# Fitting a minibinder to a bacterial aromatic ring hydroxylase

This site on a bacterial aromatic ring hydroxylase asks for several kinds of chemistry at once. A proline-rich loop runs into a partly hydrophobic helix, and beside them lies a strand that alternates acidic and greasy side chains. A binder has to cover the nonpolar surface while finding partners for the polar groups it buries.

Target sequence, possibly a single domain of the protein: MTTGTITDERVREALRTVKDPELNLNIIDLGLVYDVEVEDGNVHIAMTLTSPGCPAGPLILNDIHKTLRPLEGVKDVDVEIVWEPYWTPEKIDPKVRAMLGF

Starting binder, a short strand followed by three helices: QFHGRAFIQGIERAIAEYGEYPPPEEYFRAFEMLDTDFLRIFRRDFEREVRKMRKGSDLYKYARILLDRMDEILRRRQ

Predicted complex (target, then binder):
Amino acid sequence: MTTGTITDERVREALRTVKDPELNLNIIDLGLVYDVEVEDGNVHIAMTLTSPGCPAGPLILNDIHKTLRPLEGVKDVDVEIVWEPYWTPEKIDPKVRAMLGF
Amino acid sequence: QFHGRAFIQGIERAIAEYGEYPPPEEYFRAFEMLDTDFLRIFRRDFEREVRKMRKGSDLYKYARILLDRMDEILRRRQ
């Protein structure tokens, strides 16, 4: 069995270990990751941050690269930060929102 | 890869929303925590965007403060 094919599902699962250091919640549950595309081991992520000028941005980007680069089948990781649409608390995973009292 | 334009756009949006530049000290703390290899890439991409700025603008002056700190950190780590 070959294990060299990386998928968007595997990438998203790995990204659940990457947290926003201000909110201490992972970036998938926060709804910060808008899209993940994987093509021939090239991972492209479109995501945002909880607020403009967030000082955690570079830290999150650093952590994404550290998390994804070692995964089998990953050749390159490209993270695109976008500011449209704006993040709002409504983008937080519904189960997580319920646990936090939103 | 990291895009310096998106970082600058985030600063610009913060100015529009809050009426002031984010305190640079918050970025300084973040820069100190970055892996050296990542900081080099981030600094390079950021510097490319700073070169596009009007040198007399407040944005340029602010961006220079951030860039100079990144350079200081990298020099210290050599």

All structures and outcomes here are predictions, not measurements. Each mutant is compared with the parent, the best design up to that point, and every change is made in the binder.

## The binder's helices and their connecting loop

V50I enlarges a helix 3 valine that has no steady contact with the target. The change is predicted to be harmless, and the parent stays. Ile50 does not engage the target either, and despite small shifts in contacts elsewhere, an extra methyl group away from the interface seems to matter little.

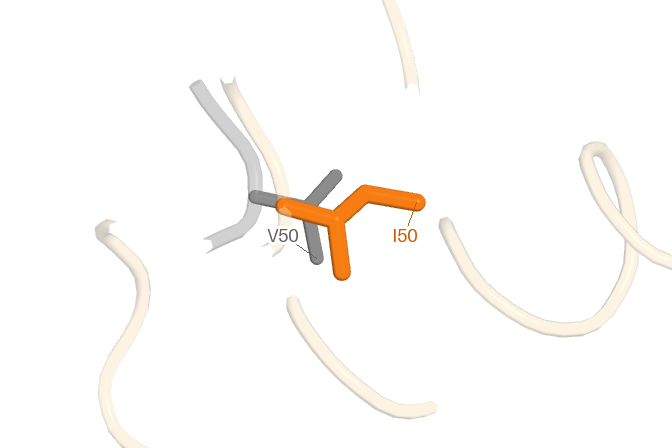
V50I, with no target residue near enough to draw; close-ups show the old side chain in gray, the new one in orange and target residues in blue. Dashes in these pictures mark polar contacts in a single prediction; some don't hold up in repeat predictions, and the text doesn't count them.

G10F and R13Y come together in helix 1. Gly10 makes a backbone hydrogen bond with target Gly53, while Arg13 lies against target Pro52 and Trp83 and forms a salt bridge with Glu84. The pair is predicted to be very harmful and is dropped. Phe10 reaches target Leu49, Gly57, Leu61, Ile81 and Trp83, and Tyr13 keeps the arginine's packing while hydrogen bonding to target Tyr86. However, the Gly53 bond and the salt bridge both go. A ring in place of glycine may hold the helix away from the loop, though this mutant cannot separate the two changes.

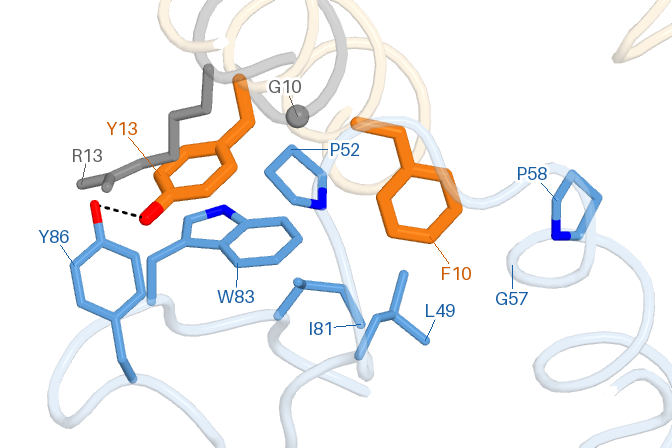
G10F and R13Y among target Leu49, Pro52, Ile81, Trp83 and Tyr86.

The next mutant combines F7L and D35Y. Phe7, in helix 1, rests on target Pro58, and Asp35, in the loop after helix 2, packs against target Asn62 and hydrogen bonds to it through the backbone. The predicted effect is severely harmful, so the parent is kept. The mutant cannot be placed on the target with confidence, which leaves no new contacts to interpret and no way to tell which change is responsible.

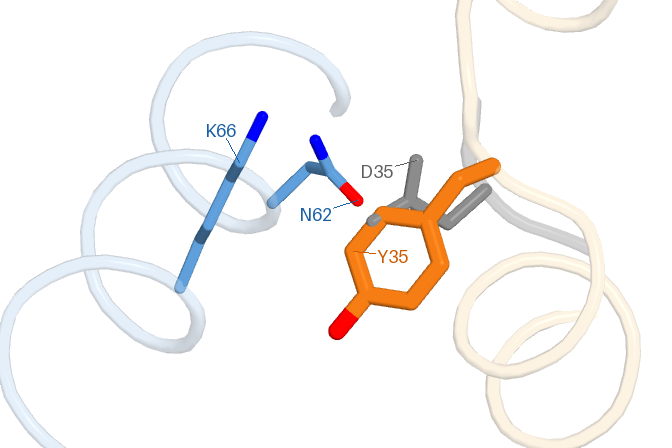
D35Y beside target Asn62 and Lys66.

## The N-terminal strand

F2Y adds a hydroxyl to a strand residue that touches target Leu61. With it comes A6V, just after the strand, where alanine packs against target Ile81 and its backbone bonds to Trp83. Together they are predicted to be harmful, and neither is kept. Tyr2 finds no steady contact, and Val6 still touches Ile81 but loses the bond to Trp83. The hydroxyl may suit this nonpolar surface poorly, or the branched valine may distort the turn.

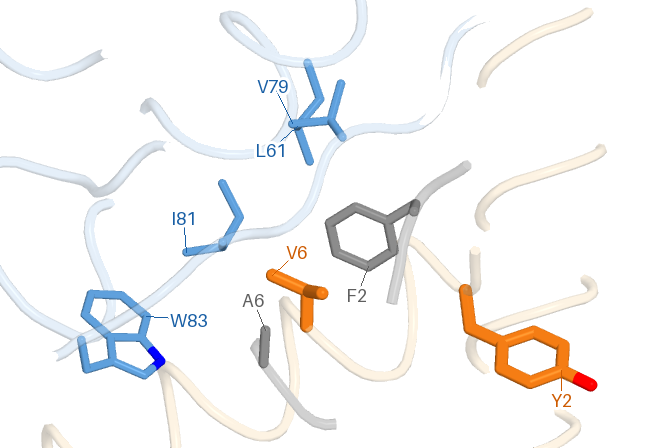
F2Y and A6V with target Leu61, Val79, Ile81 and Trp83.

H3R replaces a histidine that only grazes target Asp78, Val79 and Glu80, and A6G removes the methyl group that meets target Ile81. This combination is predicted to be very helpful, and it becomes the parent. Arg3 forms salt bridges with both target acids and pairs its backbone with Val79. Gly6 gives up the Ile81 contact but keeps the bond to Trp83. A long positive side chain plausibly suits the acidic strand, and glycine may ease the turn into helix 1, but neither change is tested alone.

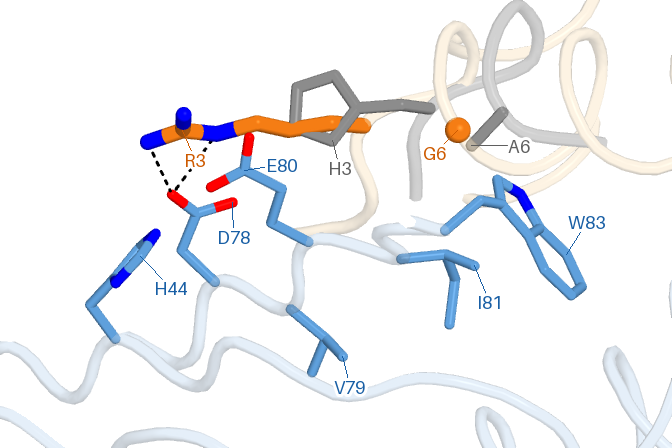
H3R and A6G along target Asp78, Val79, Glu80, Ile81 and Trp83.

## Helix 1 beside target Pro52

E17D shortens a glutamate that leans on target Pro52. It is predicted to be harmless and does not displace the parent. Asp17 hardly reaches the proline, while elsewhere binder Asp35 gains a salt bridge with target Lys66. The contact at position 17 appears to be peripheral.

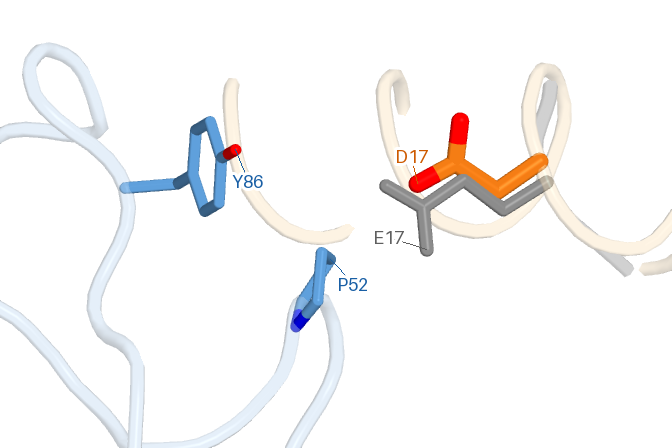
E17D near target Pro52 and Tyr86.

One helical turn earlier, A14R puts a long, charged side chain where alanine touches target Pro52. Again the prediction is harmless, with no change of parent. Arg14 keeps that contact and adds none, probably because the base of the side chain does the packing and its tip can stay in solvent.

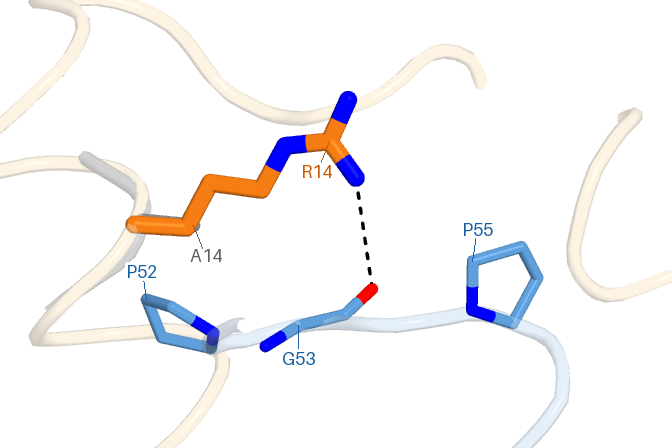
A14R next to target Pro52, Gly53 and Pro55.

## The strand and the flanks of the target helix

G4I gives a side chain to a strand position that has no steady target contact. The change is predicted to be helpful and is carried forward, so the parent now holds H3R, G4I and A6G. Ile4 packs against target Leu61, while binder Phe2 moves off that leucine and onto target Ile64, His65 and Val77. Glycine is flexible and a poor strand former, so replacing it may steady the strand. The new Leu61 contact need not be the main benefit.

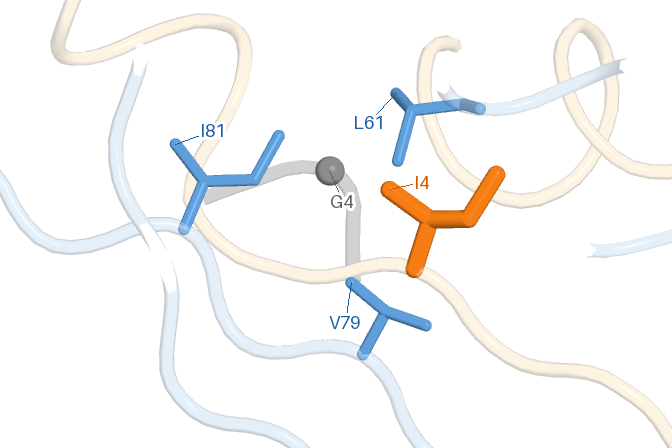
G4I with target Leu61, Val79 and Ile81, the old binder laid onto the new pose.

Q1M and F38L alter the strand tip and helix 3. Gln1 makes backbone-mediated hydrogen bonds with target Lys75, Asp76 and Val77, and Phe38 spans target Leu61, Asn62 and His65. The mutant is predicted to be highly harmful and is set aside. Met1 keeps the Val77 bond and adds one to His65, but loses the other two. Leu38 reaches only Asn62, and binder Phe2 slips back toward Leu61. Poorer coverage of the target helix is a likely cost, although the altered strand tip may contribute.

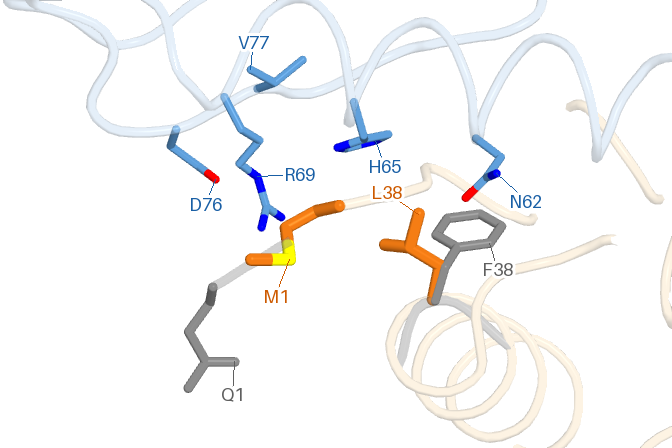
Q1M and F38L with target Asn62, His65, Asp76 and Val77, the old binder laid onto the new pose.

In helix 2, Y27K is paired with A30D. Tyr27 covers target Gly53 and Pro55 and hydrogen bonds to the Gly53 backbone, while Ala30 sits on target Leu59. A large harmful effect is predicted, and the parent stands. Lys27 bonds to the backbone of target Cys54 but loses the ring's packing, and Asp30 puts a carboxylate against Leu59. Both bring charge to a largely nonpolar patch, where shedding water is probably costly.

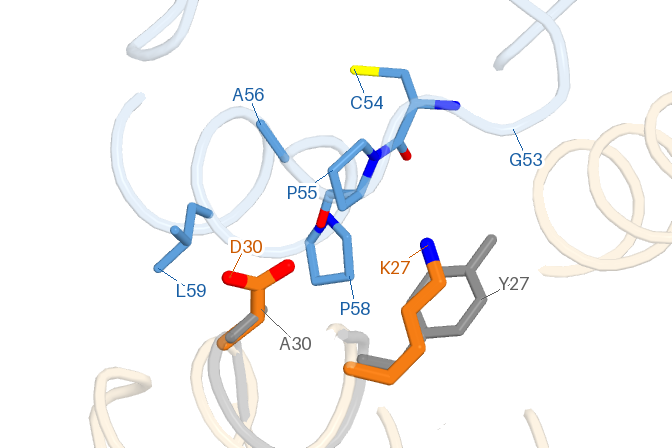
Y27K and A30D facing target Gly53, Cys54, Pro55 and Leu59.

D37H changes a helix 3 aspartate that merely brushes target His65. It is predicted to be very harmful and is not kept. His37 has no steady target contact. At the strand, binder Phe2 leaves target Ile64 and Val77, and Arg3 loses its backbone bond to Val77 while regaining a salt bridge with Glu80. The local contacts do not explain so large an effect. Aspartate often stabilizes the start of a helix, so the cause may lie within the binder.

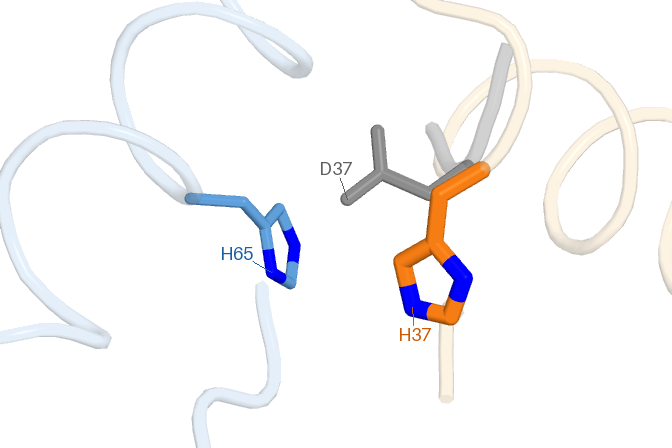
D37H beside target His65.

## The target's loops and Leu61

R13Y now appears alone. In this parent, Arg13 packs against target Pro52, Trp83 and Tyr86 and hydrogen bonds to Tyr86. The prediction is harmful, so arginine stays. Tyr13 keeps Pro52 and Trp83 but loses Tyr86, and the strand rearranges much as it does with D37H. Arginine's flexible reach and charge may fit this corner, near target Glu84, better than a rigid ring. The earlier mutant that also carried G10F fared worse still, which hints that G10F has its own cost, though the parents differ.

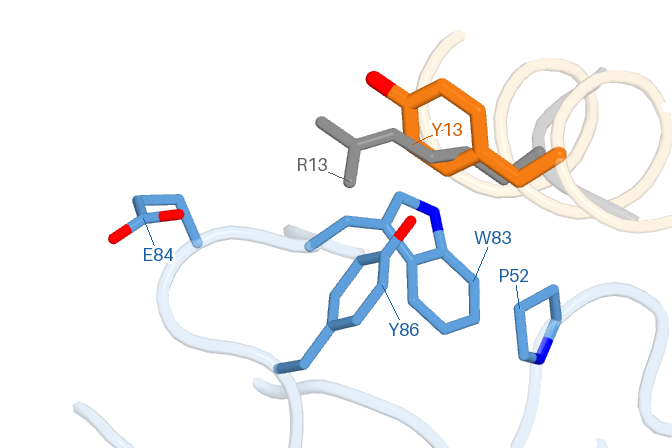
R13Y among target Pro52, Trp83, Glu84 and Tyr86.

I4E puts an acid in place of the isoleucine that touches target Leu61. This is predicted to be harmless, and the parent retains Ile4. Glu4 still packs against the leucine, presumably through its methylene groups. The result suggests that position 4 benefits from having a side chain without needing a strongly hydrophobic one.

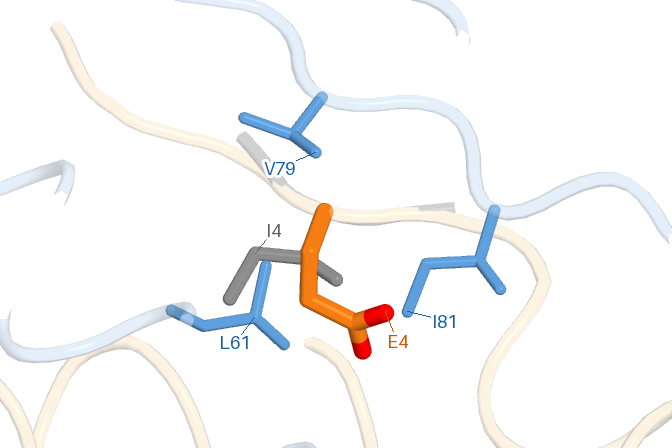
I4E with target Leu61, Val79 and Ile81.

E17K reverses a charge that only skims target Pro52 and Tyr86. Alongside it, L34F enlarges a loop leucine nestled against target Pro58, Leu59 and Asn62. The two are predicted to be strongly harmful and are discarded. Lys17 packs on Pro52, Phe34 loses Leu59, and binder Phe2 comes away from target Ile64, His65 and Val77. The ring may fit the leucine's niche badly. The charge reversal remains a suspect too, since the tolerated E17D kept the negative charge.

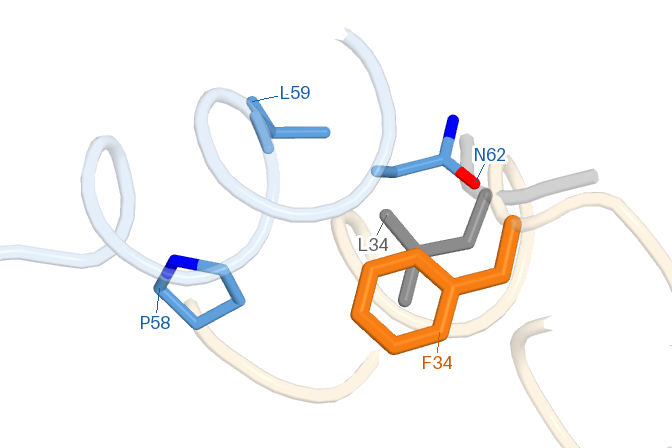
L34F against target Pro58, Leu59 and Asn62.

Another mutant joins R13Y to Y18H. Arg13 has its contacts with target Pro52, Trp83 and Tyr86, while Tyr18 lies just within reach of target Ser51 and Pro52. The outcome is predicted to be harmful, leaving the parent in place. Tyr13 touches all three of the arginine's partners but makes no hydrogen bond to Tyr86, and His18 has no steady contact. R13Y alone gives a similar result, so Y18H appears to add little either way.

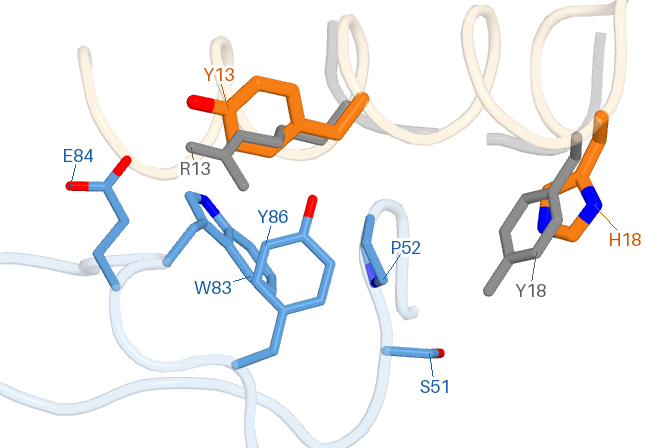
R13Y and Y18H near target Ser51, Pro52, Trp83, Glu84 and Tyr86.

## The strand and the neighboring aromatics

Q1K changes the residue that bonds to target Lys75, Asp76 and Val77, and E26S shortens a helix 2 glutamate lying on target Pro55. Both together are predicted to be harmless, and the parent is unchanged. Lys1 keeps all of these bonds and Ser26 still meets the proline, although binder Ile4 loses target Leu61. Position 1 seems to work mainly through backbone bonding, and the carboxylate at 26 looks dispensable.

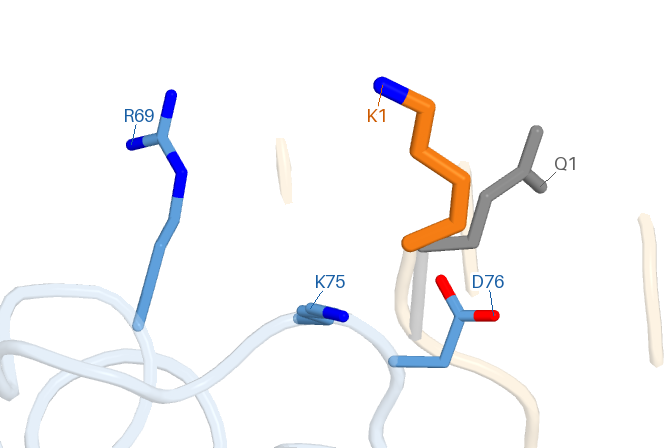
Q1K beside target Arg69, Lys75 and Asp76.

G10M and F38W add bulk at two places: the glycine bonded to target Gly53, and the phenylalanine across target Leu61, Asn62 and His65. The prediction is very harmful, and neither change is carried forward. Trp38 keeps the same partners. Met10 touches target Pro52 and Trp83, but the Gly53 bond disappears, as do the bonds from binder Gly6 to Trp83 and from binder Arg13 to Tyr86. As with G10F, a side chain at position 10 may block close approach to the loop, though a cost from the tryptophan cannot be excluded.

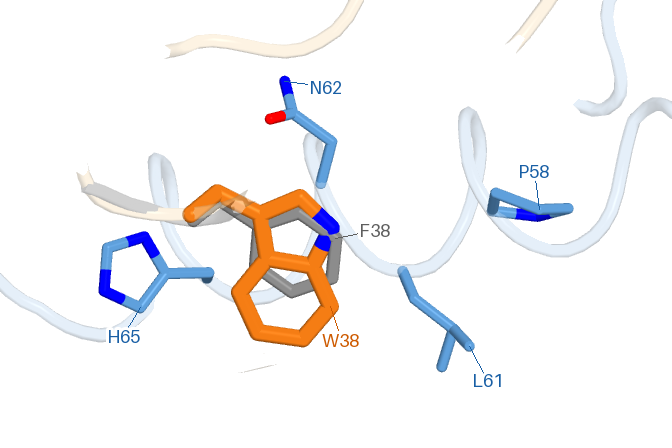
F38W over target Pro58, Leu61, Asn62 and His65.

F2Y is next combined with F7I. Phe2 sits among target Ile64, His65, Val77 and Val79, and Phe7 covers target Gly57 and Pro58. This mutant is predicted to be harmful and is dropped. Tyr2 holds only Val79, and Ile7 trades Pro58 for Leu61. Binder Arg3 also loses its backbone bond to target Val77, and binder Arg5 its salt bridge with target Asp78. The hydroxyl may unseat the strand, and isoleucine offers no flat face for the proline.

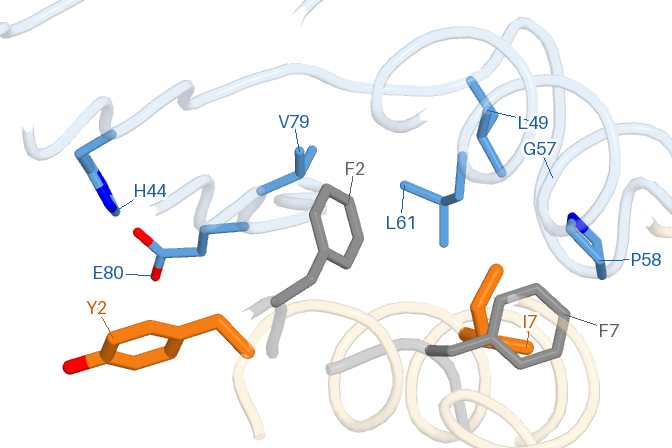
F2Y and F7I with target Gly57, Pro58, Leu61 and Val79, the old binder laid onto the new pose.

F2P with F7I replaces the same two rings, one at the target's Ile64 patch and one over its Gly57 and Pro58. A harmful effect is predicted here too, and the parent remains. Pro2 only grazes target Leu61 and His65, Ile7 again leaves Pro58, and the same strand bonds are lost. Proline is probably too small to replace the ring and is poorly suited to a strand. Because both mutants contain F7I, that change could account for much of either result.

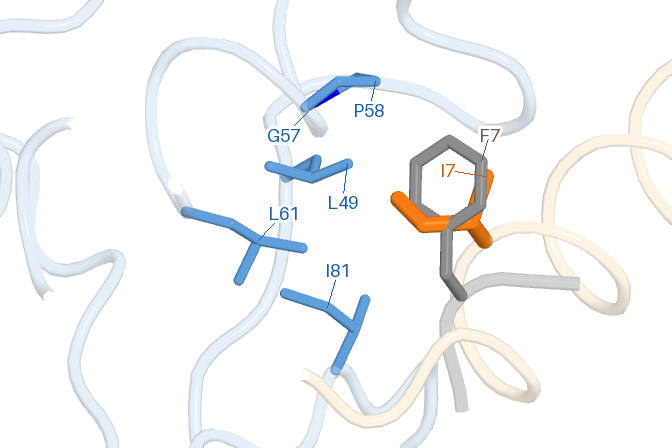
F7I among target Leu49, Gly57, Pro58, Leu61 and Ile81.

## What this target wants

The best design carries H3R, G4I and A6G. It is predicted to be far better than the start, with a confidently modelled interface.

Final sequence: QFRIRGFIQGIERAIAEYGEYPPPEEYFRAFEMLDTDFLRIFRRDFEREVRKMRKGSDLYKYARILLDRMDEILRRRQ

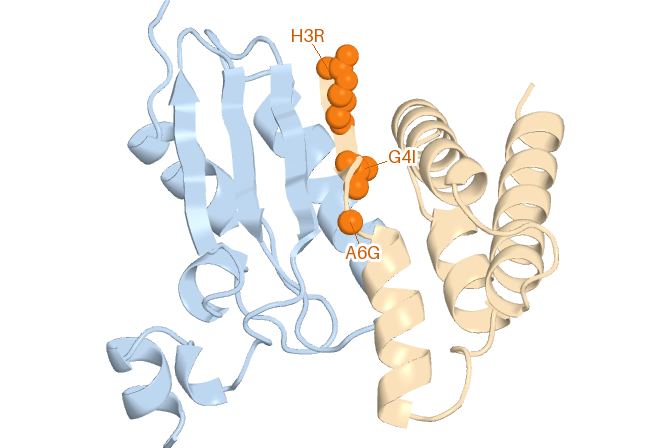
The final complex, with the target in pale blue, the binder in pale orange and the side chains that differ from the start as orange spheres.

The predictions favor a binder strand that pairs its backbone with the target from Lys75 to Ile81 and presents positive charge toward the acids there. In the final model, binder Arg3 contributes backbone bonds, while Arg5 makes the salt bridges with target Asp78 and Glu80. Phenylalanine is favored at binder position 2, isoleucine or glutamate at 4, and glycine at 6, the last tested only together with Arg3.

Over the target's loop and helix, the predictions favor keeping the binder's nonpolar cover: Phe7 on Pro58, Tyr27 on Gly53 and Pro55, Ala30 and Leu34 on Leu59, and Phe38 across Leu61, Asn62 and His65. They also favor binder Gly10 for close backbone contact, Arg13 beside target Trp83 and Tyr86, and Asp35 and Asp37 at the entry to helix 3. Of these, only positions 13 and 37 are tested singly, so the rest are less certain.

Binder positions 1, 14, 17, 26 and 50 each tolerate at least one substitution without a predicted gain. The changes to be wary of are bulk at position 10, charge on the nonpolar face of helix 2, and replacement of the rings that cover the target's prolines and helix. A mutant can touch more of this target and still be predicted to bind less well when it gives up backbone hydrogen bonds to do so.